# A nanobody against a Rhodococcus DUF7264 protein

A glutamate on a short helix sits in the middle of the site on this target, a DUF7264 domain-containing protein from Rhodococcus. Other acidic residues, a strand and a proline-bearing loop surround it. The binder is a 113-residue nanobody. All structures and effects described here are computed, and none has been confirmed by experiment.

Target sequence: MTSPWGLEPVSKNMVLSAAADFVQQIKIQHPITKEPYEPPSGSTVYFLLGEKPYTRWDGVLSGASALFKIDAQEAELIESGSVQRFYIAQPDGEKLRPYCLTVGRVTRRGQ

Starting nanobody: DVQLQASGGGSVQAGGSLRLSCVASQNLSIFDSMGWYRQVPGSQRERVALIVVTKIKYAGSVEGRFTISRDNAKNSIYLQMNNLKPEDSAVYYCRARKAIVYWGQGTQVTVSS

Folding the sequences together gives this model.
Amino acid sequence: MTSPWGLEPVSKNMVLSAAADFVQQIKIQHPITKEPYEPPSGSTVYFLLGEKPYTRWDGVLSGASALFKIDAQEAELIESGSVQRFYIAQPDGEKLRPYCLTVGRVTRRGQ
Amino acid sequence: DVQLQASGGGSVQAGGSLRLSCVASQNLSIFDSMGWYRQVPGSQRERVALIVVTKIKYAGSVEGRFTISRDNAKNSIYLQMNNLKPEDSAVYYCRARKAIVYWGQGTQVTVSS
Repeated sequence: MTSPWGLEPVSKNMVLSAAADFVQQIKIQHPITKEPYEPPSGSTVYFLLGEKPYTRWDGVLSGASALFKIDAQEAELIESGSVQRFYIAQPDGEKLRPYCLTVGRVTRRGQ
Repeated sequence: DVQLQASGGGSVQAGGSLRLSCVASQNLSIFDSMGWYRQVPGSQRERVALIVVTKIKYAGSVEGRFTISRDNAKNSIYLQMNNLKPEDSAVYYCRARKAIVYWGQGTQVTVSS
């Protein structure tokens, strides 16, 4: 176990614009040192949105960055005020072990 | 890598029916969303039907006439199209998303009056 995660998630809200794709690059930082953190090979990053069964949005990892591209037609299905959580899942033997990094709410702008 | 193979298009008279199929090269459970889009020359692709977890959304113009479904055992999604109209003529593309979007090659639907 070399994961730096397991601390309380940081509060961070998500903004979704009307008729727009959700395109966001998220910098991943070590929770204590705040230096860029590159997840181990085989890691995944994703949001869980809403209530069970959650909507999941996967991102593409590149170095210490996660890129999310969700088209407008899919993003429009997320209600304003929905809870969303950002996760990193890292290899731990044969398993991927998920850590929740941020939690917040969705705010929709523009109708 | 993911590949989607669309089929089932063809020509039909107005009022007729067609069933489109899309076979994925991997288990459907890996995708966060799956659906059908359509495109006429000169226009952007538009959503016809989309499955996200338990939610299904249809374009208003097809609601009540089209039904999206899936068969996980066959790695396939379907679009049952009933009461077809000439304005439904388009190339139909299946779509799936994991981290990135995957598109099928398209299947032509032509509805004549």

Numbering runs sequentially along each chain and follows no antibody scheme. Each variant is built on the baseline, the best design so far, and compared with it.

## CDR3 at the acidic patch, and the loops beside it

Predicted affinity after R95H stands far below that of the baseline. In the starting design, the binder's Arg95 in CDR3 forms salt bridges with the target's Asp71 and Glu74. With histidine there, no reliable pose emerges. Histidine is shorter and mostly neutral, so it probably lacks the reach and charge these carboxylates call for.

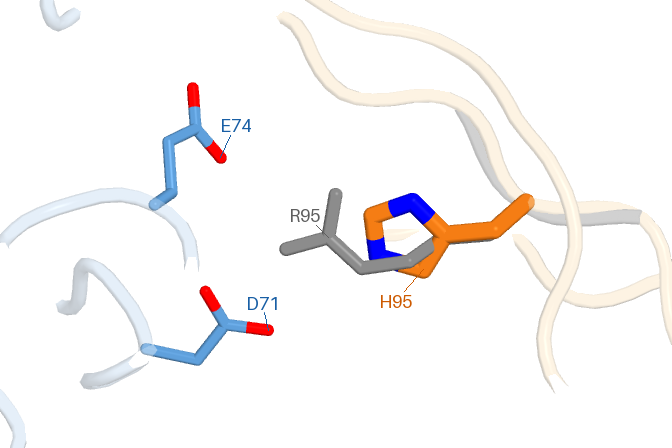
R95H is laid onto the earlier pose by the target's Asp71 and Glu74, with the old side chain gray, the new one orange and target residues blue. Dashes in these pictures mark polar contacts in a single prediction; only those that persist from model to model count as bonds in the text.

It would seem from the prediction that F31L leaves affinity much lower. The binder's Phe31 in CDR1 has no consistent contact with the target, yet the leucine variant cannot be placed with confidence. Contacts do not explain this, though the ring may help shape the loop.

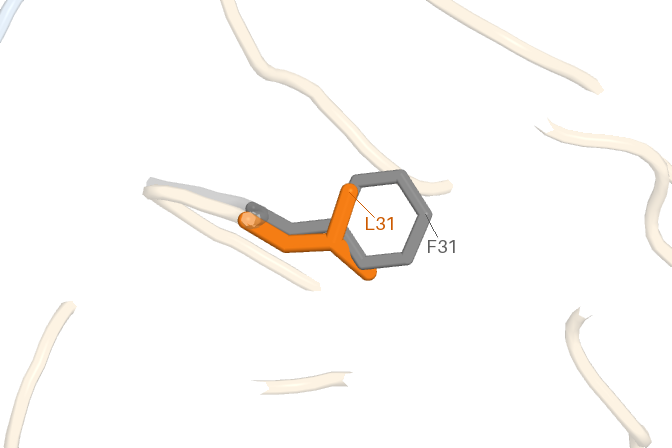
F31L is laid onto the earlier pose, with no target residue near enough to draw.

The variant combining F31L and V53A is predicted to bind far less tightly than the baseline. The binder's Val53 in CDR2 rests against the target's Pro53, and the variant's docking is uncertain. Since F31L alone is similarly costly, this says little about alanine at position 53.

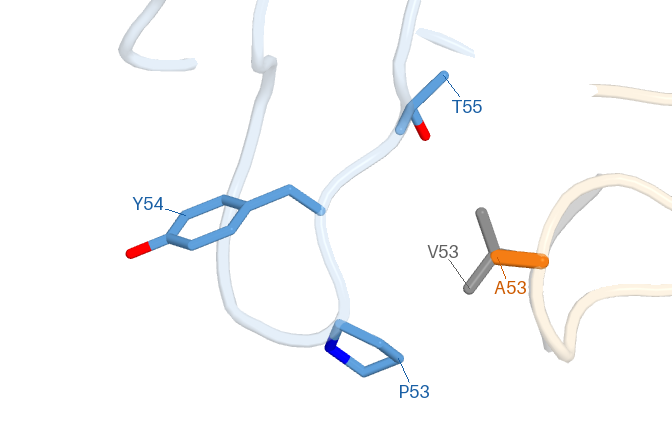
V53A is laid onto the earlier pose near the target's Pro53, Tyr54 and Thr55.

Modelled binding after D32E and K98M is much weaker, with no dependable pose. The binder's Asp32 in CDR1 lies against the target's Arg56 but also near the like-charged Asp58, which the binder's Lys98 in CDR3 grazes. Keeping an acid at 32 while removing the nearby positive charge may worsen the repulsion, but the two effects cannot be separated.

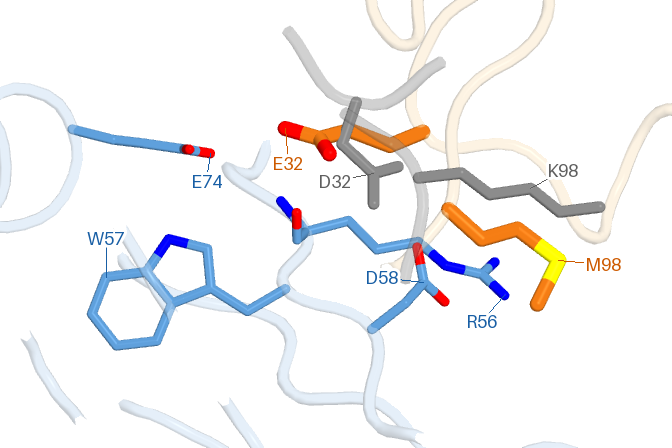
D32E and K98M appear with the target's Arg56, Trp57, Asp58 and Glu74.

With T54V and R95W installed, the nanobody is expected to be a far inferior binder. The binder's Thr54 in CDR2 packs against the target's Pro53, and valine keeps its size but lacks its hydroxyl. Tryptophan at 95 offers bulk without the charge that pairs with Asp71 and Glu74. The lost pose echoes R95H, although T54V may contribute.

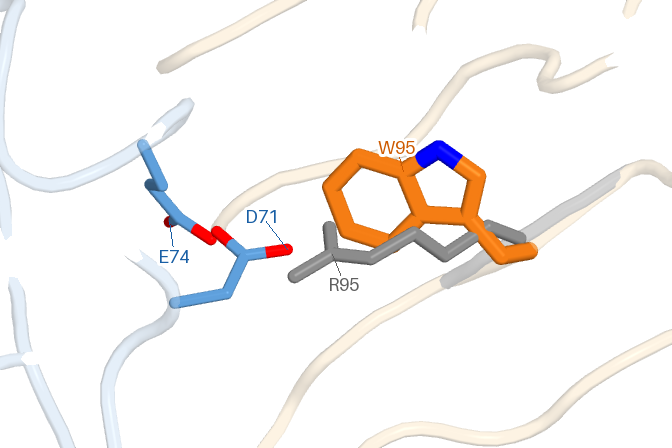
R95W is laid onto the earlier pose by the target's Asp71 and Glu74.

Computed affinity after R97V stands far below that of the baseline. The binder's Arg97 in CDR3 hydrogen-bonds to the backbone of the target's Arg56, lies against Ile70 and Glu74, and forms a salt bridge with Glu74. A short, nonpolar valine cannot span strand and helix in this way, which likely explains why the complex no longer settles.

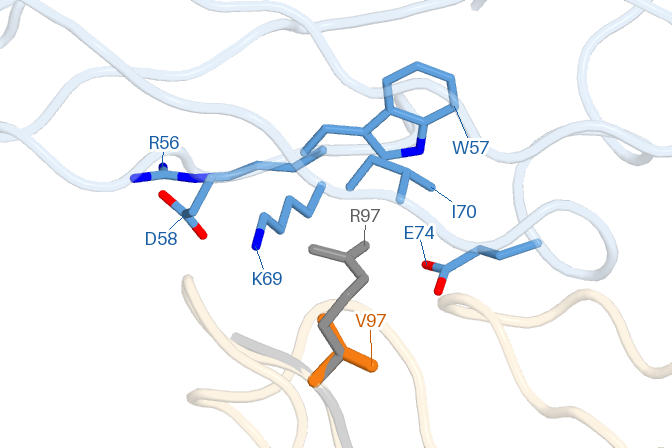
R97V is laid onto the earlier pose among target residues including Arg56, Ile70 and Glu74.

## Around the edges of the site

I30S would seem to leave predicted affinity lower. The binder's Ile30 in CDR1 makes no lasting contact with the target, and the serine variant has no trustworthy pose. The contacts offer no explanation.

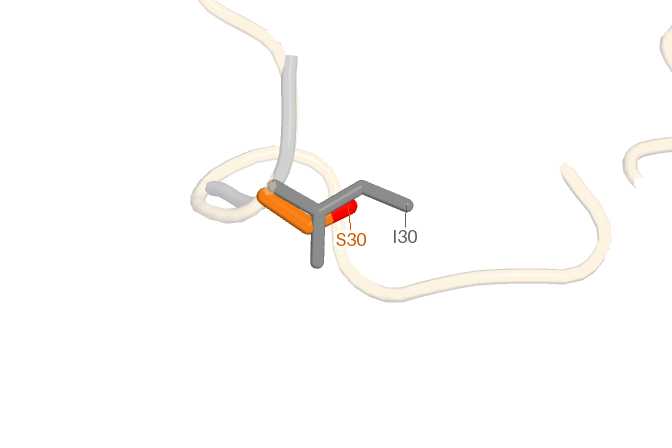
I30S is shown with no target residue close enough to draw.

The variant carrying K55V and K98V is modelled to bind much less tightly than the baseline, and its placement is doubtful. The binder's Lys55 in CDR2 hydrogen-bonds to the backbone of the target's Leu77, while Lys98 brushes Asp58. Valine side chains cannot donate hydrogen bonds, and losing positive charge may be costly against an acidic site. Either substitution could be responsible.

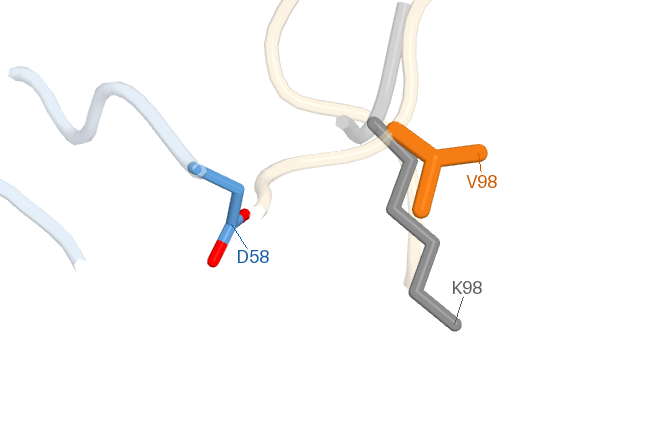
K98V is laid onto the earlier pose beside the target's Asp58.

Predicted binding after A99L and I100T is far weaker. In CDR3, the binder's Ala99 sits against the target's Asp58, and Ile100 just reaches Val60. The variant yields no convincing complex. Leucine may crowd the aspartate, or threonine may remove useful hydrophobic bulk.

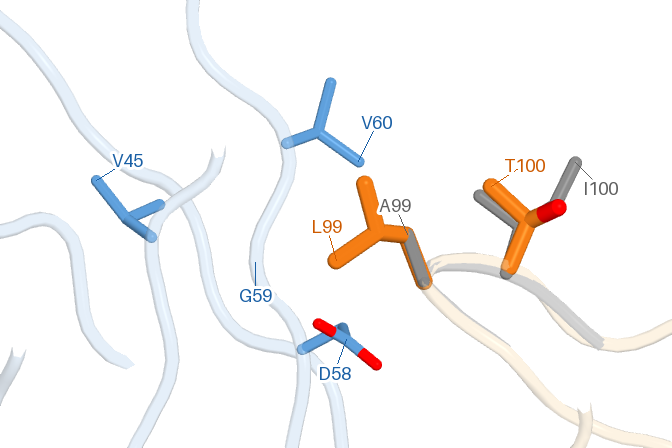
A99L and I100T are laid onto the earlier pose near the target's Val45, Asp58, Gly59 and Val60.

## CDR1 between helix and strand

With S33A installed, the nanobody is predicted to be a much poorer binder. The binder's Ser33 in CDR1 hydrogen-bonds to the target's Glu74. Alanine removes only the hydroxyl, yet the pose becomes unreliable, suggesting that this glutamate needs a polar partner here as well as the arginines.

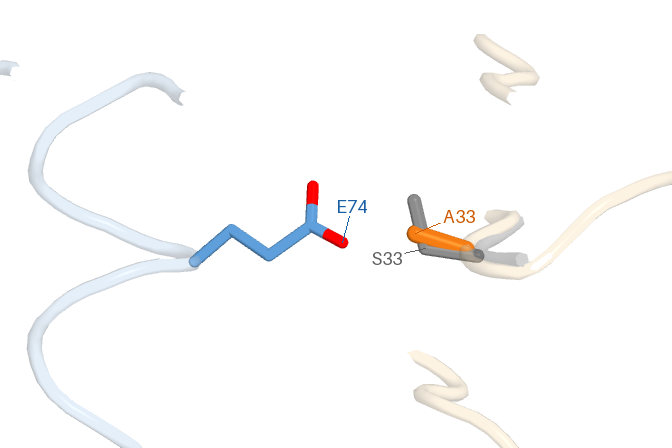
S33A is laid onto the earlier pose next to the target's Glu74.

Predicted affinity after D32Q stands above that of the baseline. Glutamine keeps the packing against the target's Arg56 without putting a negative charge near Asp58. Relief of that repulsion is the likely benefit, and the gain comes even though the binder's framework Tyr37 loses its hydrogen bond to the target's Gln73. D32Q joins the baseline.

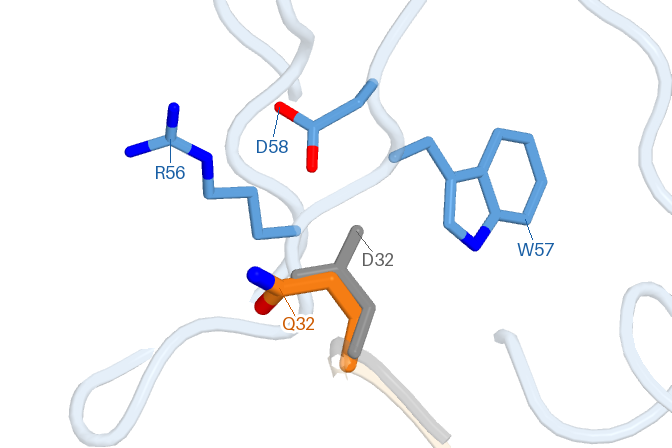
D32Q appears with the target's Arg56, Trp57 and Asp58.

On this new baseline, I30S would seem to leave modelled affinity far lower. Again the binder's Ile30 has no regular target partner, and again serine leaves the docking unresolved. A loss on both backgrounds suggests that the isoleucine supports CDR1 from within the nanobody, though the contacts cannot show this.

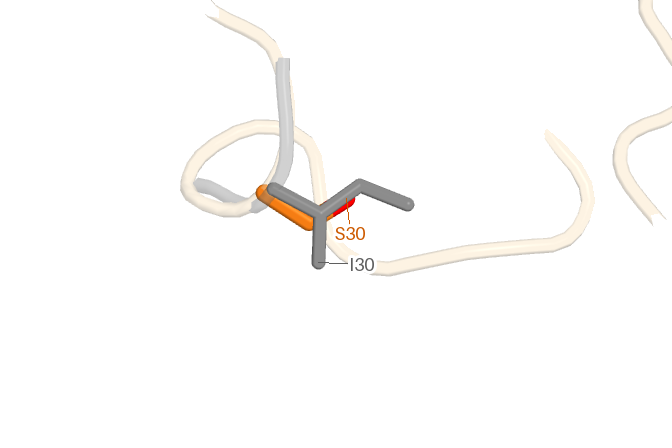
I30S is laid onto the earlier pose, with no target residue within drawing range.

## Across the three binding loops

The variant with V53Q and R95N is predicted to bind far less tightly than the baseline. A longer, polar glutamine replaces the binder's valine against the target's Pro53, and a short, neutral asparagine replaces the arginine paired with Asp71 and Glu74. No firm pose remains. Losing Arg95 could account for this, so the effect of V53Q is unknown.

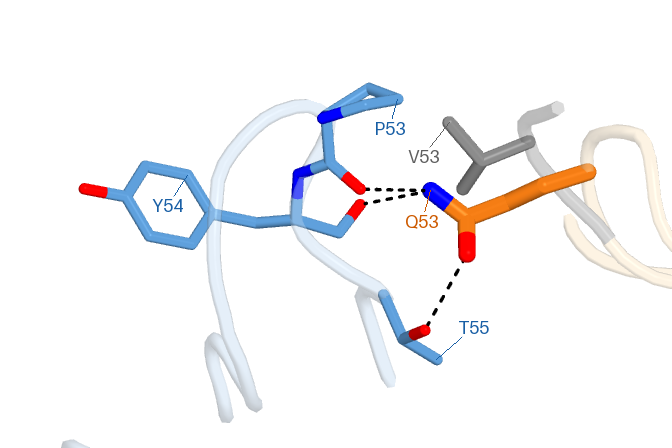
V53Q appears with the target's Pro53, Tyr54 and Thr55.

Computed binding after R95M is weaker. The complex still takes shape, but the binder's Met95 makes no steady target contact in place of the salt bridges to Asp71 and Glu74. Methionine approximates arginine's long, flexible chain without the charge, which suggests that shape alone is not enough.

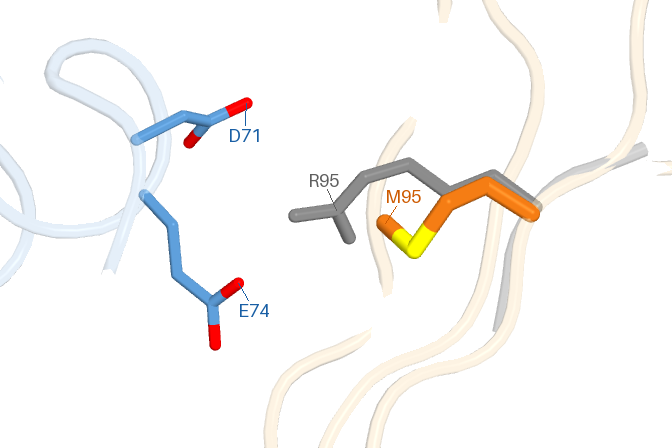
R95M appears with the target's Asp71 and Glu74.

With S29D installed, the nanobody is expected to be a roughly equivalent binder. Neither serine nor aspartate at this CDR1 position engages the target consistently, so the added charge is probably too remote to matter. The baseline keeps Ser29.

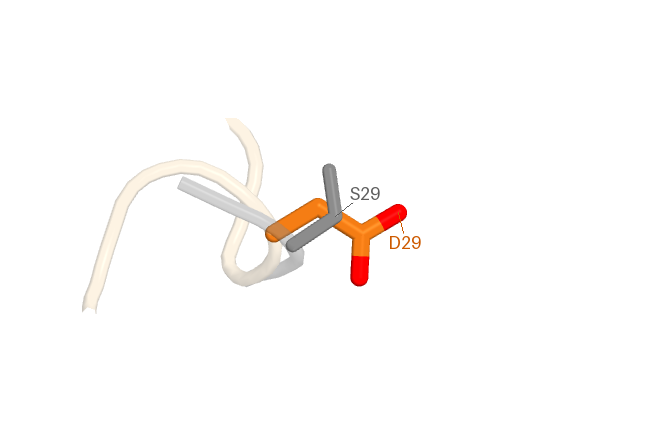
S29D is shown with no target residue near enough to draw.

Predicted affinity after Q32W and T54E stands above that of the baseline. The binder's Trp32 retains the packing on the target's Arg56 and also packs against and hydrogen-bonds to Asp58. An indole suits this spot, offering a flat face for an arginine and an NH for a carboxylate. The binder's Glu54 packs against the target's Pro53, which Thr54 only skims in the baseline. Either or both may supply the gain, and both are carried forward.

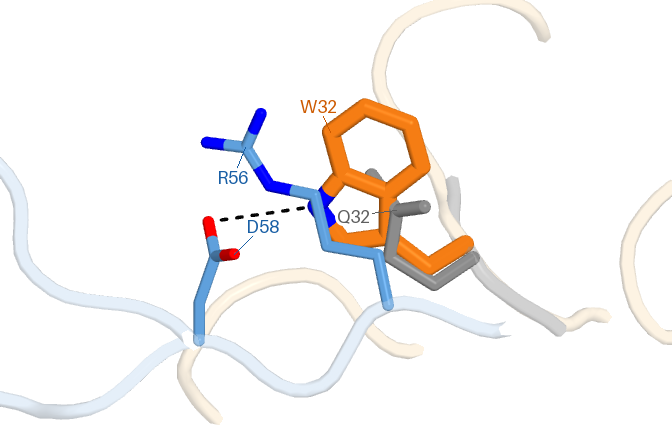
Q32W appears with the target's Arg56 and Asp58.

S33R with R97Y would seem to leave computed affinity much lower, and the pose is lost. The binder gives up the Ser33 hydrogen bond to the target's Glu74, along with the Arg97 contacts to Arg56, Ile70 and Glu74. An arginine at 33 evidently does not compensate, perhaps because it is too large for the serine's place. The individual costs are unresolved.

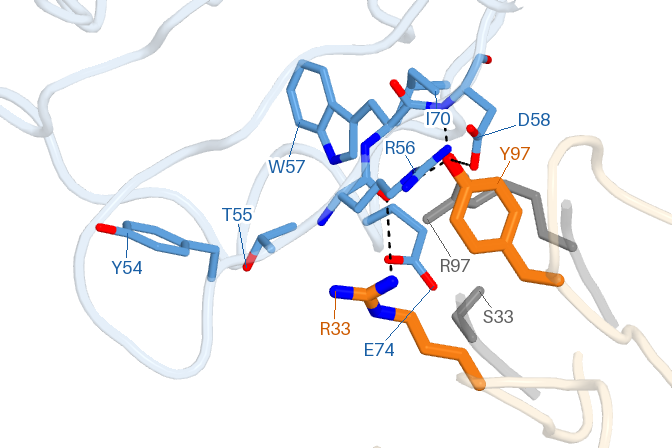
R97Y and S33R appear among target residues including Arg56, Asp58, Ile70 and Glu74.

The V53A variant is predicted to bind more tightly than the baseline. The binder's Val53 packs against the target's Pro53, whereas alanine only lightly touches Pro53, Tyr54 and Thr55. The contacts do not readily explain the gain, though a smaller side chain may let CDR2 sit more comfortably. The earlier loss with F31L and V53A probably reflects F31L, although the background differs. V53A is kept.

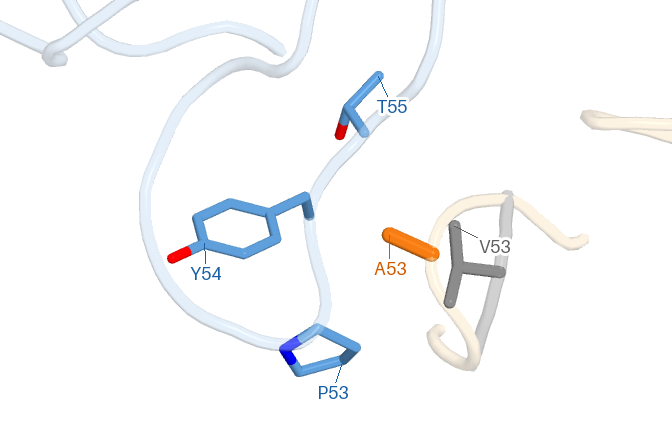
V53A appears with the target's Pro53, Tyr54 and Thr55.

## The complete interface

The best design carries D32W, V53A and T54E relative to the start. Its predicted binding is far stronger, and its interface is modelled with confidence.

Final nanobody: DVQLQASGGGSVQAGGSLRLSCVASQNLSIFWSMGWYRQVPGSQRERVALIVAEKIKYAGSVEGRFTISRDNAKNSIYLQMNNLKPEDSAVYYCRARKAIVYWGQGTQVTVSS

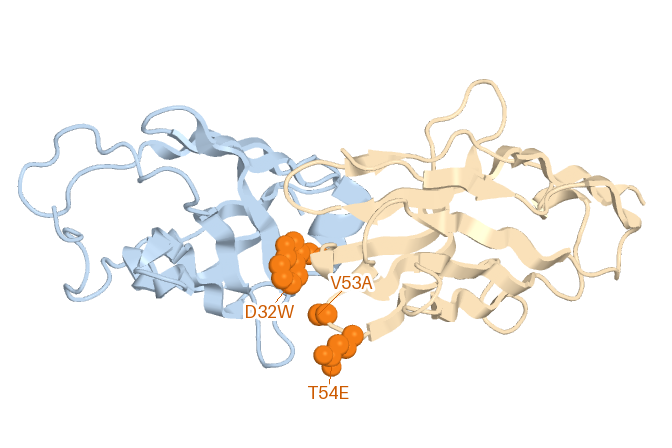
The whole final complex shows the target in pale blue and the binder in pale orange, with side chains that differ from the start as orange spheres.

The predictions favor a binder that surrounds the target's Glu74 with positive charge and hydrogen-bond donors. That means arginine at 95, which also pairs with Asp71, arginine at 97, which also reaches Ile70 and the Arg56 backbone, and serine at 33. Facing the target's Arg56 and Asp58, they favor an uncharged residue at 32, with tryptophan adding packing and a hydrogen bond. By the target's Pro53, they favor a small alanine at 53, while glutamate at 54 is supported only together with Trp32.

Untested contacts complete the modelled interface: the binder's Tyr37 meets the target's Asp71, Arg45 and Arg47 meet Gln73, Arg47 also pairs with Glu76, and Leu50 and Lys57 rest on Glu74 and Leu77, respectively.

The predictions argue against neutral replacements for Arg95 or Arg97, removal of the Ser33 hydroxyl, and an acid at 32. They also favor keeping the binder's Ile30 and Phe31, although neither steadily touches the target. Lys55, Lys98, Ala99 and Ile100 are best left alone too, on the weaker evidence of paired substitutions.